Editing a nanobody against a Sellimonas adenylyltransferase

A histidine, one of an adjacent pair on a loop, marks the site considered here on a probable nicotinate-nucleotide adenylyltransferase from Sellimonas. Every structure and every effect on binding described here comes from computation, not experiment.

Target sequence: MKTGIMGGTFNPIHNGHLILAEHVMEEFGLDEIWFMPNGNPPHKRPEQTGIRTGDRLAMVKLAIEGIPRFFLQTYEAEKRTVSYSYGTMEHLREACPERTFYYIIGADSLFQVETWKHPERFLRSCTMIAAKREHRETDDALESQIRHLKERYKTVILFSRAPVFEVSSSKIREMVKRGEDIHHLVPPSVASYIYNHHLYREDIEVEQRNS

Starting nanobody: AVQLQASGGGFVQPGGSLRLSCAASGFTFLLYLEGWFRQAPGKEREFVSAINRLDGYTYYADSVKGRFTISRDNSKNTVYLQMNSLRAEDTATYYCARFYPGYSSLNNVRDEDTVWGQGTQVTVSS

Modelled complex:
């Protein structure tokens, strides 16, 4: 069984994540996509991000509801400790020997993956599918980076031709703060969740004097 | 590949109604929007309305809210635009489209990211 991993913070999940996953599944004949939210960032508290892990999980569940072969994977989100991608993928490989994992990685992350903890173990643990997330990278630059990683780490990297989604999660958060309509950028159920739970409406500051 | 066939344009008097149809053929991804754009002579193309295939959520330009209704017949793979209370300024060539919703404004879709049907003329005589 060929399983794609769509990792990320998903703050919030948006149509770009879903469209990319659908394209990758069709392009490479994957059987399923696991959306795998990370836990809280290691250097930030929930109040600094303006959202709880539970809200991120709820929004992913709403976003994939009714889409065939899209599933929520809570492994990283349910851990109390920091998760590193190499450790997660090694664990999933051992826990699910009947599955072949394809990790969907953005172009910016592809240029940063060598700075991750144990990049050689991560790159050996799964096949990577690289995708553009912005129009700034050229195909030539991506192909050169893929060749470099293949030669150095003896890894398999595939390149997706999925179209680029212009708007990021951070832009969506800014639009919500300004009261702008986001119903075309996220699933309507996610937009309703954001509105009904008052997400992204205020800046959050950490008090310097702890009470 | 997706192909789109638009129909239903014509002449109407102000205050009249028309119904446009857009039949799609070929498999497409569930997460694209389907809808309508229009372009009058000498003006830029503008967004009119769209519908989400997955859950039926609808989108309207402010200039048409309350007068136009978009709908979809899943069994016929066809999108409809019911245009009521037509005005002279609604005169344009109407294009059905399947497009990415990835822009902060639906007026700013790119041709390379959009599948366009052939235009159908709507003329509202004054």
């Amino acid at each position: 069984m060929k399983t794609g991993i769509m990792g990320g913070t998903f703050n919030p999940i948006h149509n770009g994540h879903l469209i990319l996953a659908e394209h990758v599944m069709e392009e490479f004949g994957l059987d399923e996509i696991w959306f795998m939210p990370n836990g809280n960032p290691p250097h930030k508290r929930p109040e600094q991000t303006g959202i709880r892990t539970g809200d991120r999980l709820a929004m992913v569940k709403l976003a994939i509801e009714g889409i065939p072969r899209f599933f929520l994977q809570t492994y990283e989100a349910e851990k109390r400790t920091v998760s590193y991608s190499y450790g997660t993928m090694e664990h999933l490989r051992e826990a699910c020997p009947e599955r072949t994992f394809y990790y969907i990685i953005g172009a910016d992350s592809l240029f940063q993956v060598e700075t991750w903890k144990h990049p050689e173990r991560f790159l050996r643990s799964c096949t990577m599918i690289a995708a553009k997330r912005e129009h700034r990278e050229t195909d030539d630059a991506l192909e050169s980076q893929i060749r470099h990683l293949k030669e150095r780490y003896k890894t398999v990297i595939l390149f997706s031709r999925a179209p680029v989604f212009e708007v990021s999660s951070s832009k969506i958060r800014e639009m919500v703060k300004r009261g702008e309509d986001i119903h075309h950028l996220v699933p309507p159920s996610v937009a309703s969740y954001i509105y009904n739970h008052h997400l992204y409406r205020e800046d959050i500051e950490v008090e310097q004097r702890n009470s | 590949a997706v192909q789109l066939q638009a129909s239903g344009g014509g002449f109407v008097q102000p205050g009249g109604s028309l119904r446009l149809s857009c039949a799609a053929s070929g498999f497409t991804f569930l997460l694209y929007l389907e809808g309508w754009f229009r372009q009058a002579p000498g003006k830029e193309r503008e967004f009119v309305s769209a519908i989400n295939r997955l859950d039926g959520y609808t989108y309207y330009a402010d200039s048409v809210k309350g007068r136009f209704t978009i709908s979809r017949d899943n069994s016929k793979n066809t999108v409809y635009l019911q245009m009521n209370s037509l005005r002279a300024e609604d005169t344009a060539t109407y294009y059905c489209a399947r497009f990415y919703p990835g822009y902060s404004s639906l007026n700013n879709v790119r041709d390379e990211d959009t599948v366009w049907g052939q235009g159908t003329q709507v003329t509202v005589s004054s």

Numbering runs sequentially along each chain, without an antibody scheme. Each round edits the template, meaning the best design so far. CDR1, CDR2 and CDR3 are the nanobody's binding loops.

Problem 1. Binder Tyr57 in CDR2 rests against target His183 and Pro188. What does p.Tyr57Arg do?

Solution. The predicted loss is large, and the complex cannot be modelled reliably. A flexible, charged chain probably replaces the ring's flat packing surface poorly.

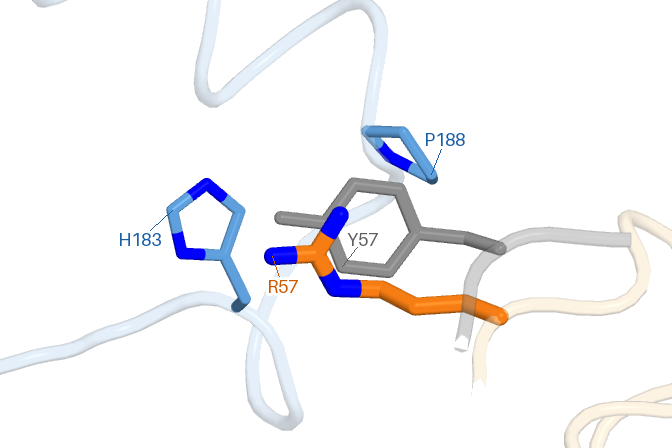
The edit p.Tyr57Arg, with the old side chain gray, the new one orange, and target His183 and Pro188 blue. In every panel, a dashed line is a polar contact in that particular model; the text counts only contacts that most of the models share.

Problem 2. In CDR3, Leu106 touches target His184, and Arg110 hydrogen-bonds to target His135. What follows from p.Leu106Phe with p.Arg110Leu?

Solution. A large predicted loss follows, with no dependable placement of the binder. This round alone cannot apportion it between the edits.

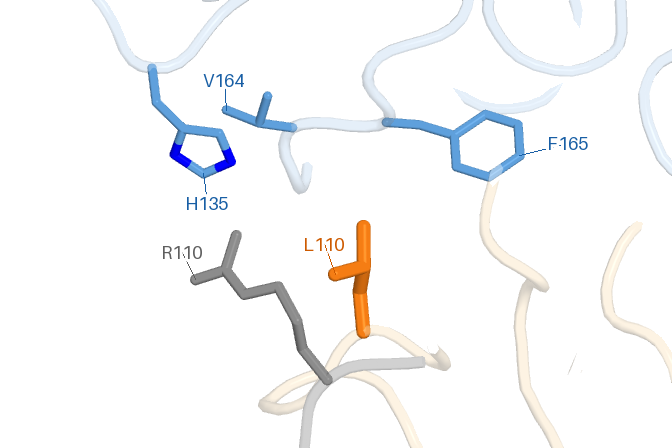
The edit p.Arg110Leu beside target His135, Val164 and Phe165.

Problem 3. Leu31 in CDR1 sits against target Leu18, Ile19 and Ile67. How does p.Leu31Arg fare?

Solution. It suffers a large predicted loss and leaves the docking uncertain. Burying a charge among three hydrophobic side chains is probably costly.

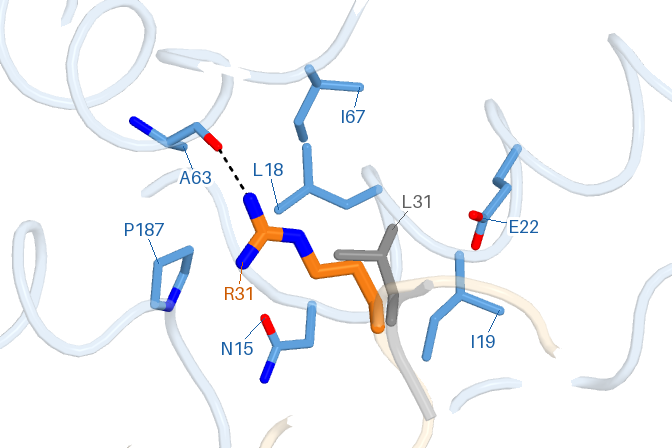
The edit p.Leu31Arg among target Leu18, Ile19, Glu22 and Ile67.

Problem 4. Tyr59 in CDR2 touches target His183 and His184 and hydrogen-bonds to the His183 backbone, while binder Arg110 bonds to target His135. What about p.Tyr59Thr with p.Arg110Gln?

Solution. Together they bring a large predicted loss. No trustworthy structure emerges, and either shortened side chain could be responsible.

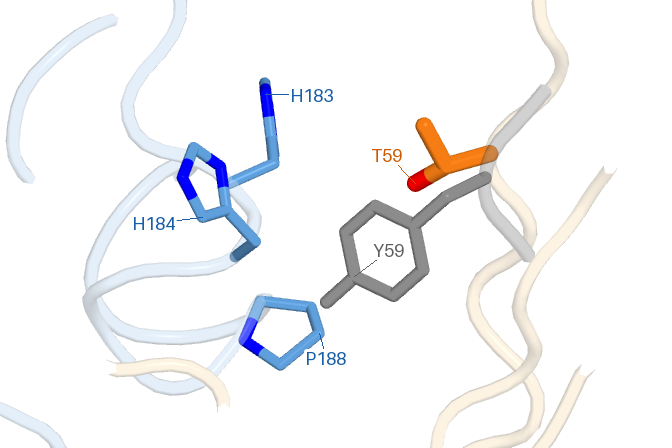
The edit p.Tyr59Thr beside target His183, His184 and Pro188.

Problem 5. What happens when p.Arg110Tyr alone replaces the hydrogen-bond partner of target His135?

Solution. The predicted loss is large, with contacts too uncertain to read. Arginine's reach or charge may matter here.

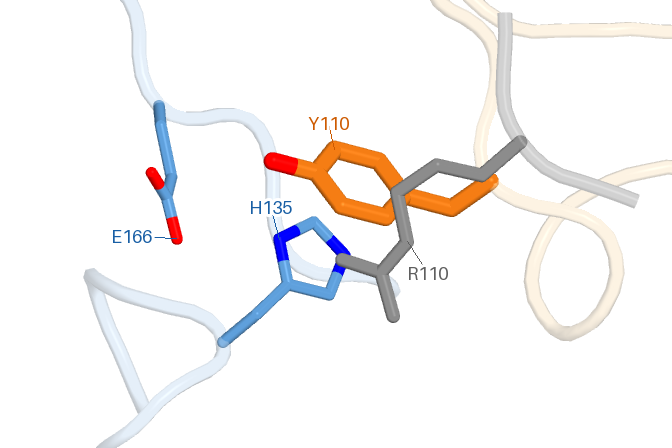
The edit p.Arg110Tyr near target His135 and Glu166.

Problem 6. Binder Tyr57 meets target His183 and Pro188, and Tyr100 in CDR3 meets target Ile19 and Pro163. How does p.Tyr57Arg do alongside p.Tyr100Lys?

Solution. The pair gives a large predicted loss and no reliable model. The arginine edit does that alone, so lysine's effect is unknown.

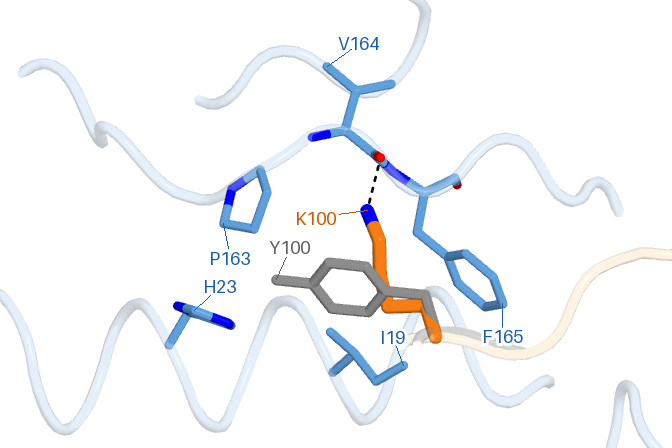
The edit p.Tyr100Lys near target Ile19, His23 and Pro163.

Problem 7. Binder Tyr59 engages target His183 and His184. What does p.Tyr59Leu change?

Solution. It produces a predicted loss. Leu59 only grazes His184, and the missing ring and hydroxyl likely explain the result.

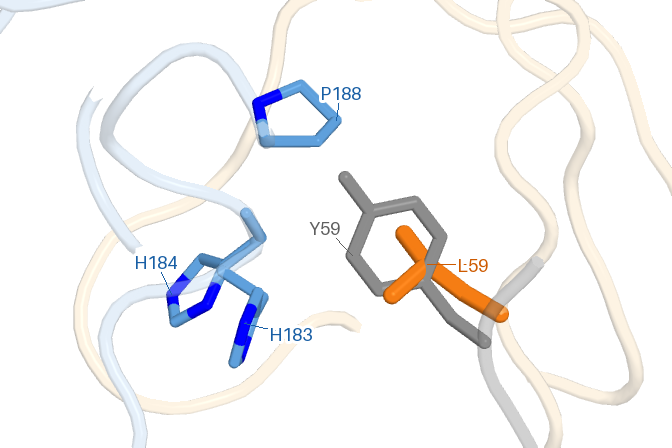
The edit p.Tyr59Leu beside target His183, His184 and Pro188.

Problem 8. The backbone of Leu30 in CDR1 hydrogen-bonds to target Glu22. What comes of p.Leu30Lys?

Solution. A loss is predicted. Lys30 keeps the backbone bond, so the contacts do not explain why.

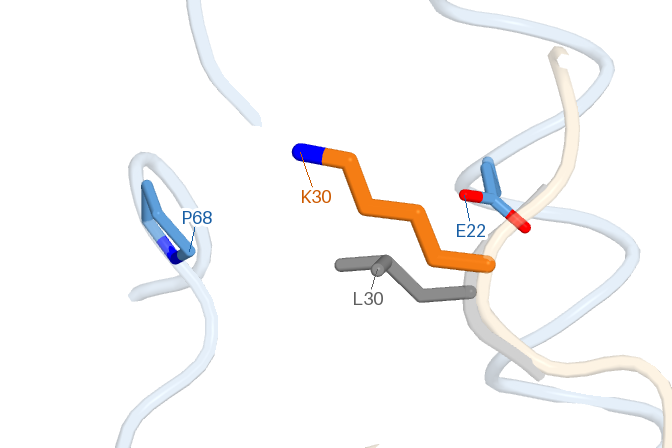
The edit p.Leu30Lys near target Glu22 and Pro68.

Problem 9. How does p.Tyr59Ser, replacing the ring against target His183 and His184, turn out?

Solution. The result is a large predicted loss, without a convincing bound arrangement. Serine has a hydroxyl but probably cannot reach the His183 backbone.

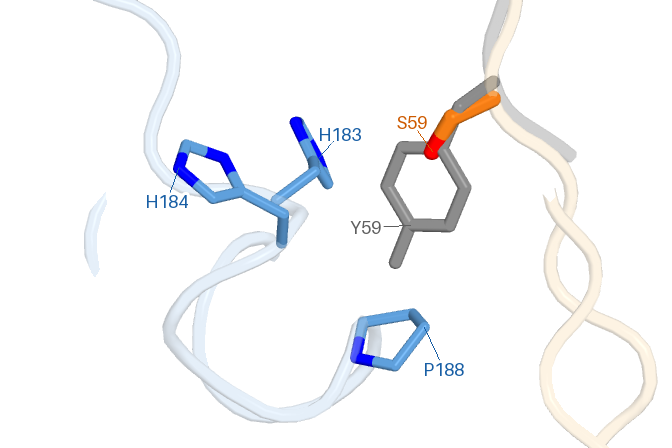
The edit p.Tyr59Ser beside target His183, His184 and Pro188.

Problem 10. What does p.Tyr57Leu do where tyrosine lies on target His183 and Pro188?

Solution. It causes a large predicted loss, and the binder's position becomes uncertain. With arginine also disfavored, the ring's shape seems to matter beyond hydrophobicity.

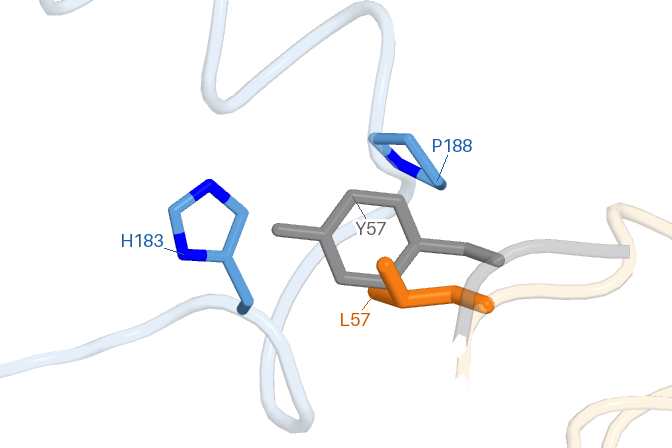
The edit p.Tyr57Leu beside target His183 and Pro188.

Problem 11. Pro101 in CDR3 touches target Ile19, and binder Tyr57 touches target His183 and Pro188. What if p.Pro101Val accompanies p.Tyr57Leu?

Solution. This is a predicted loss, so the starting design remains the template. Leu57 makes no lasting contact, and Val101 meets target His184. Binder Tyr103 gains target Val167, Ser168 and Lys171, while binder Tyr59 loses its hydrogen bond. The loss is milder than in round 10, so valine may partly compensate by shifting CDR3.

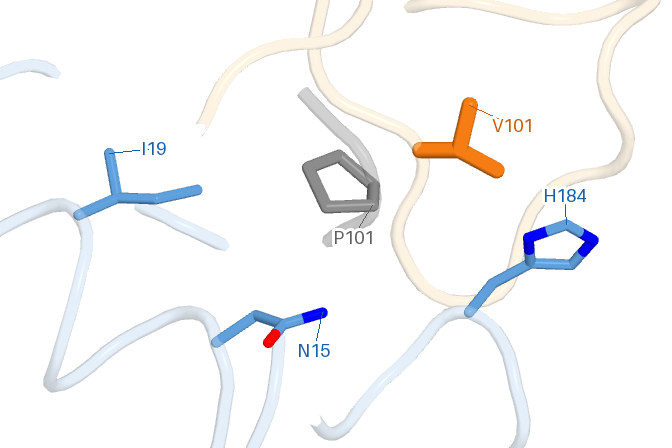
The edit p.Pro101Val near target Asn15, Ile19 and His184.

Problem 12. Tyr32 in CDR1 lies against target Ile19 and His23, hydrogen-bonding to the latter. What does p.Tyr32Arg bring?

Solution. It brings a predicted gain and enters the template. Arg32 has no stable target partner, but binder Tyr100 now touches target His23, and binder Tyr103 touches target Val167. CDR3 gives up Pro101's contact with target Ile19 and hydrogen bonds to target Glu166 and His135. The benefit may be indirect, arising as CDR3 resettles.

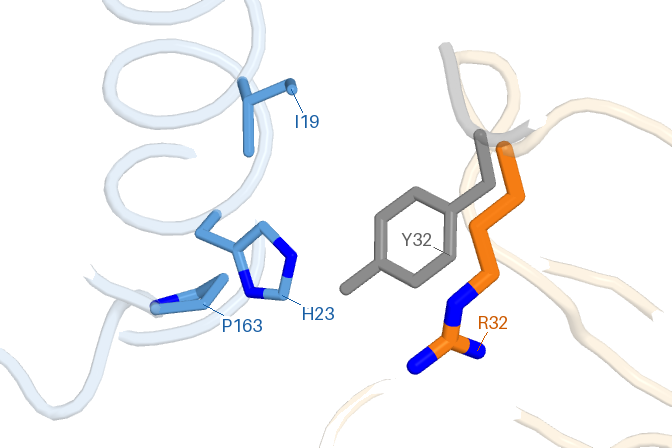
The edit p.Tyr32Arg near target Ile19, His23 and Pro163.

Problem 13. Asp113 in CDR3 only brushes target Pro163. How does p.Asp113Ile fare?

Solution. A large predicted loss results, with no reliable complex. So faint a contact does not explain this; aspartate may support the loop's shape.

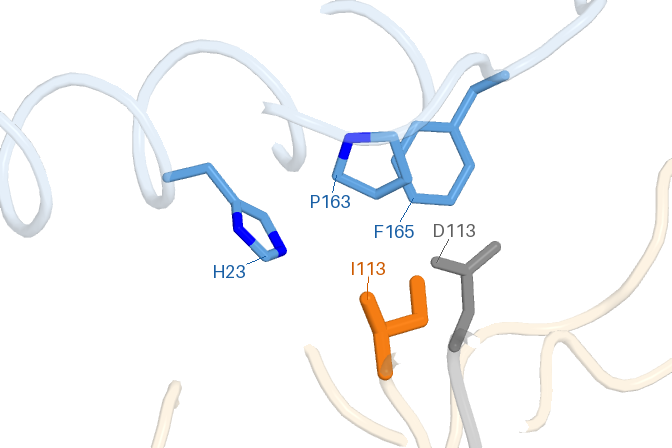
The edit p.Asp113Ile near target His23, Pro163 and Phe165.

Problem 14. Tyr103 in CDR3 leans on target Val167. What follows from p.Tyr103Ser?

Solution. The edit gives a predicted loss. Ser103 still touches Val167, but binder Tyr59 parts from target His184. The larger ring may help seat the binder.

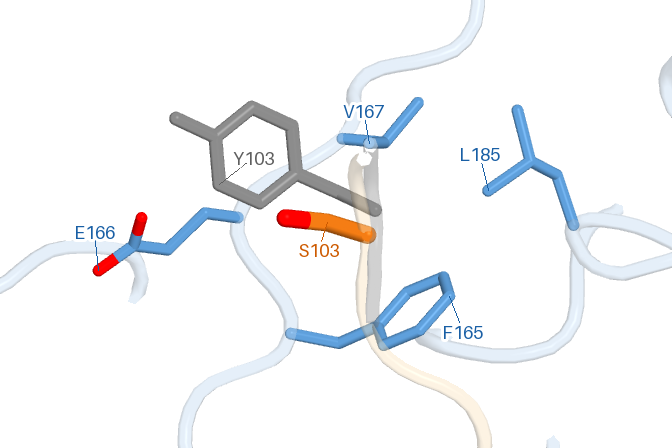
The edit p.Tyr103Ser near target Phe165, Glu166 and Val167.

Problem 15. Binder Tyr59 still touches target His183 and His184 and bonds to the His183 backbone. What about p.Tyr59Glu?

Solution. The predicted loss is large. Glu59 scarcely reaches His183, and binder Tyr100 loses target Pro163. Like the other replacements here, glutamate probably cannot match a ring tipped with a hydroxyl.

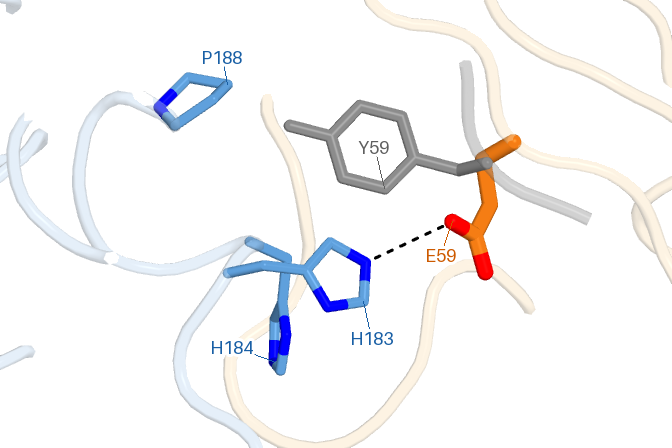
The edit p.Tyr59Glu beside target His183, His184 and Pro188.

Problem 16. Binder Leu106 rests on target His184. What does p.Leu106Phe do alone?

Solution. It yields a predicted gain and joins Arg32 in the template. Phe106 keeps the His184 contact, which binder Tyr59 and Pro101 relinquish. Pro101 now touches target Asn15 and bonds to it through its own backbone, while binder Tyr103 moves from target Val167 to Phe165. An aromatic ring may suit histidine's flat face better. This points to p.Arg110Leu as the trouble in round 2, although the template differs.

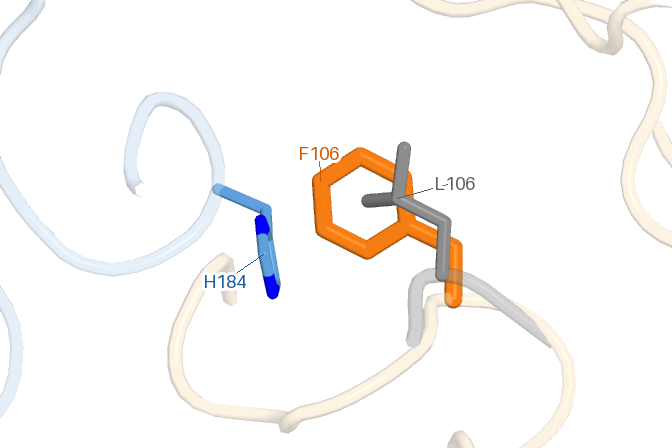
The edit p.Leu106Phe beside target His184.

Problem 17. Binder Leu31 now touches target Leu18, Ile19 and Glu22, its backbone bonding to Glu22. Glu112 in CDR3 has no persistent target contact. What comes of p.Leu31Val with p.Glu112Lys?

Solution. A gain is predicted, and both edits are kept. Val31 retains leucine's contacts, Lys112 finds no regular partner, and binder Leu30 gains target Pro68. Valine may let CDR1 settle closer, or the charge reversal may help; neither edit is tested alone.

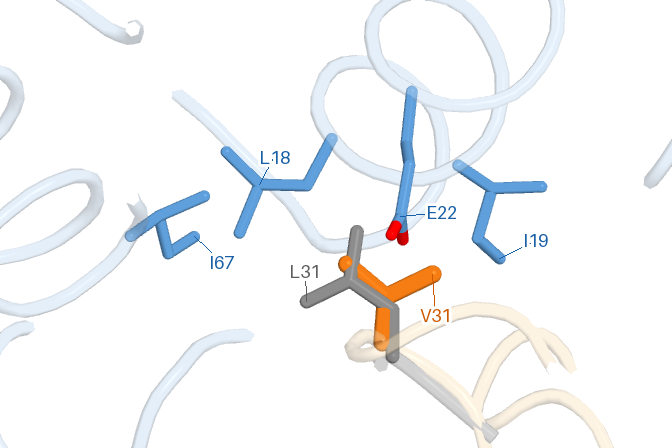
The edit p.Leu31Val among target Leu18, Ile19, Glu22 and Ile67.

The best design carries p.Leu31Val, p.Tyr32Arg, p.Leu106Phe and p.Glu112Lys. Its predicted gain over the start is large, and its interface is confidently modelled.

Final nanobody: AVQLQASGGGFVQPGGSLRLSCAASGFTFLVRLEGWFRQAPGKEREFVSAINRLDGYTYYADSVKGRFTISRDNSKNTVYLQMNSLRAEDTATYYCARFYPGYSSFNNVRDKDTVWGQGTQVTVSS

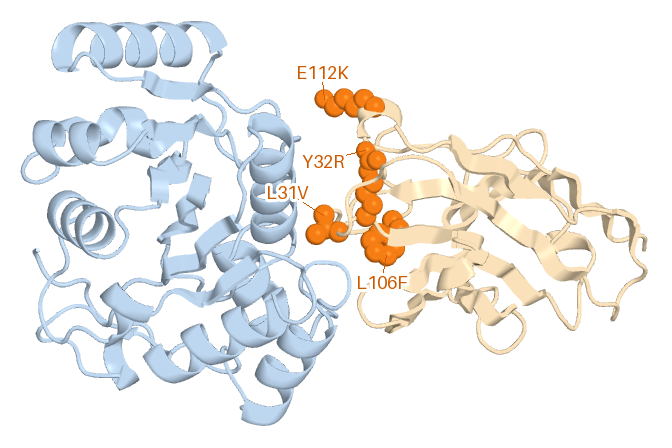
The final complex, with the target pale blue, the binder pale orange and the changed side chains as orange spheres.

For this target, the predictions favor a hydrophobic CDR1 face. Binder Phe27 and Phe29 lie along the target helix bearing Glu22, His23 and Glu26, Leu30 meets target Pro68, and valine or leucine at 31 covers target Leu18 and Ile19. At target His183 and His184, they favor aromatic rings: binder Tyr57, Phe106 and the hydrogen-bonding Tyr59.

In the modelled CDR3, Tyr100 and Tyr103 meet target Phe165, while Pro101, Ser104 and Arg110 hydrogen-bond to target Asn15, Lys171 and the Val164 backbone, respectively. The predictions also favor binder Arg32 and Asp113 despite their scant contact. They argue against positive charge at binder positions 30 and 31, removing the rings at 57, 59 or 103, and replacing Arg110.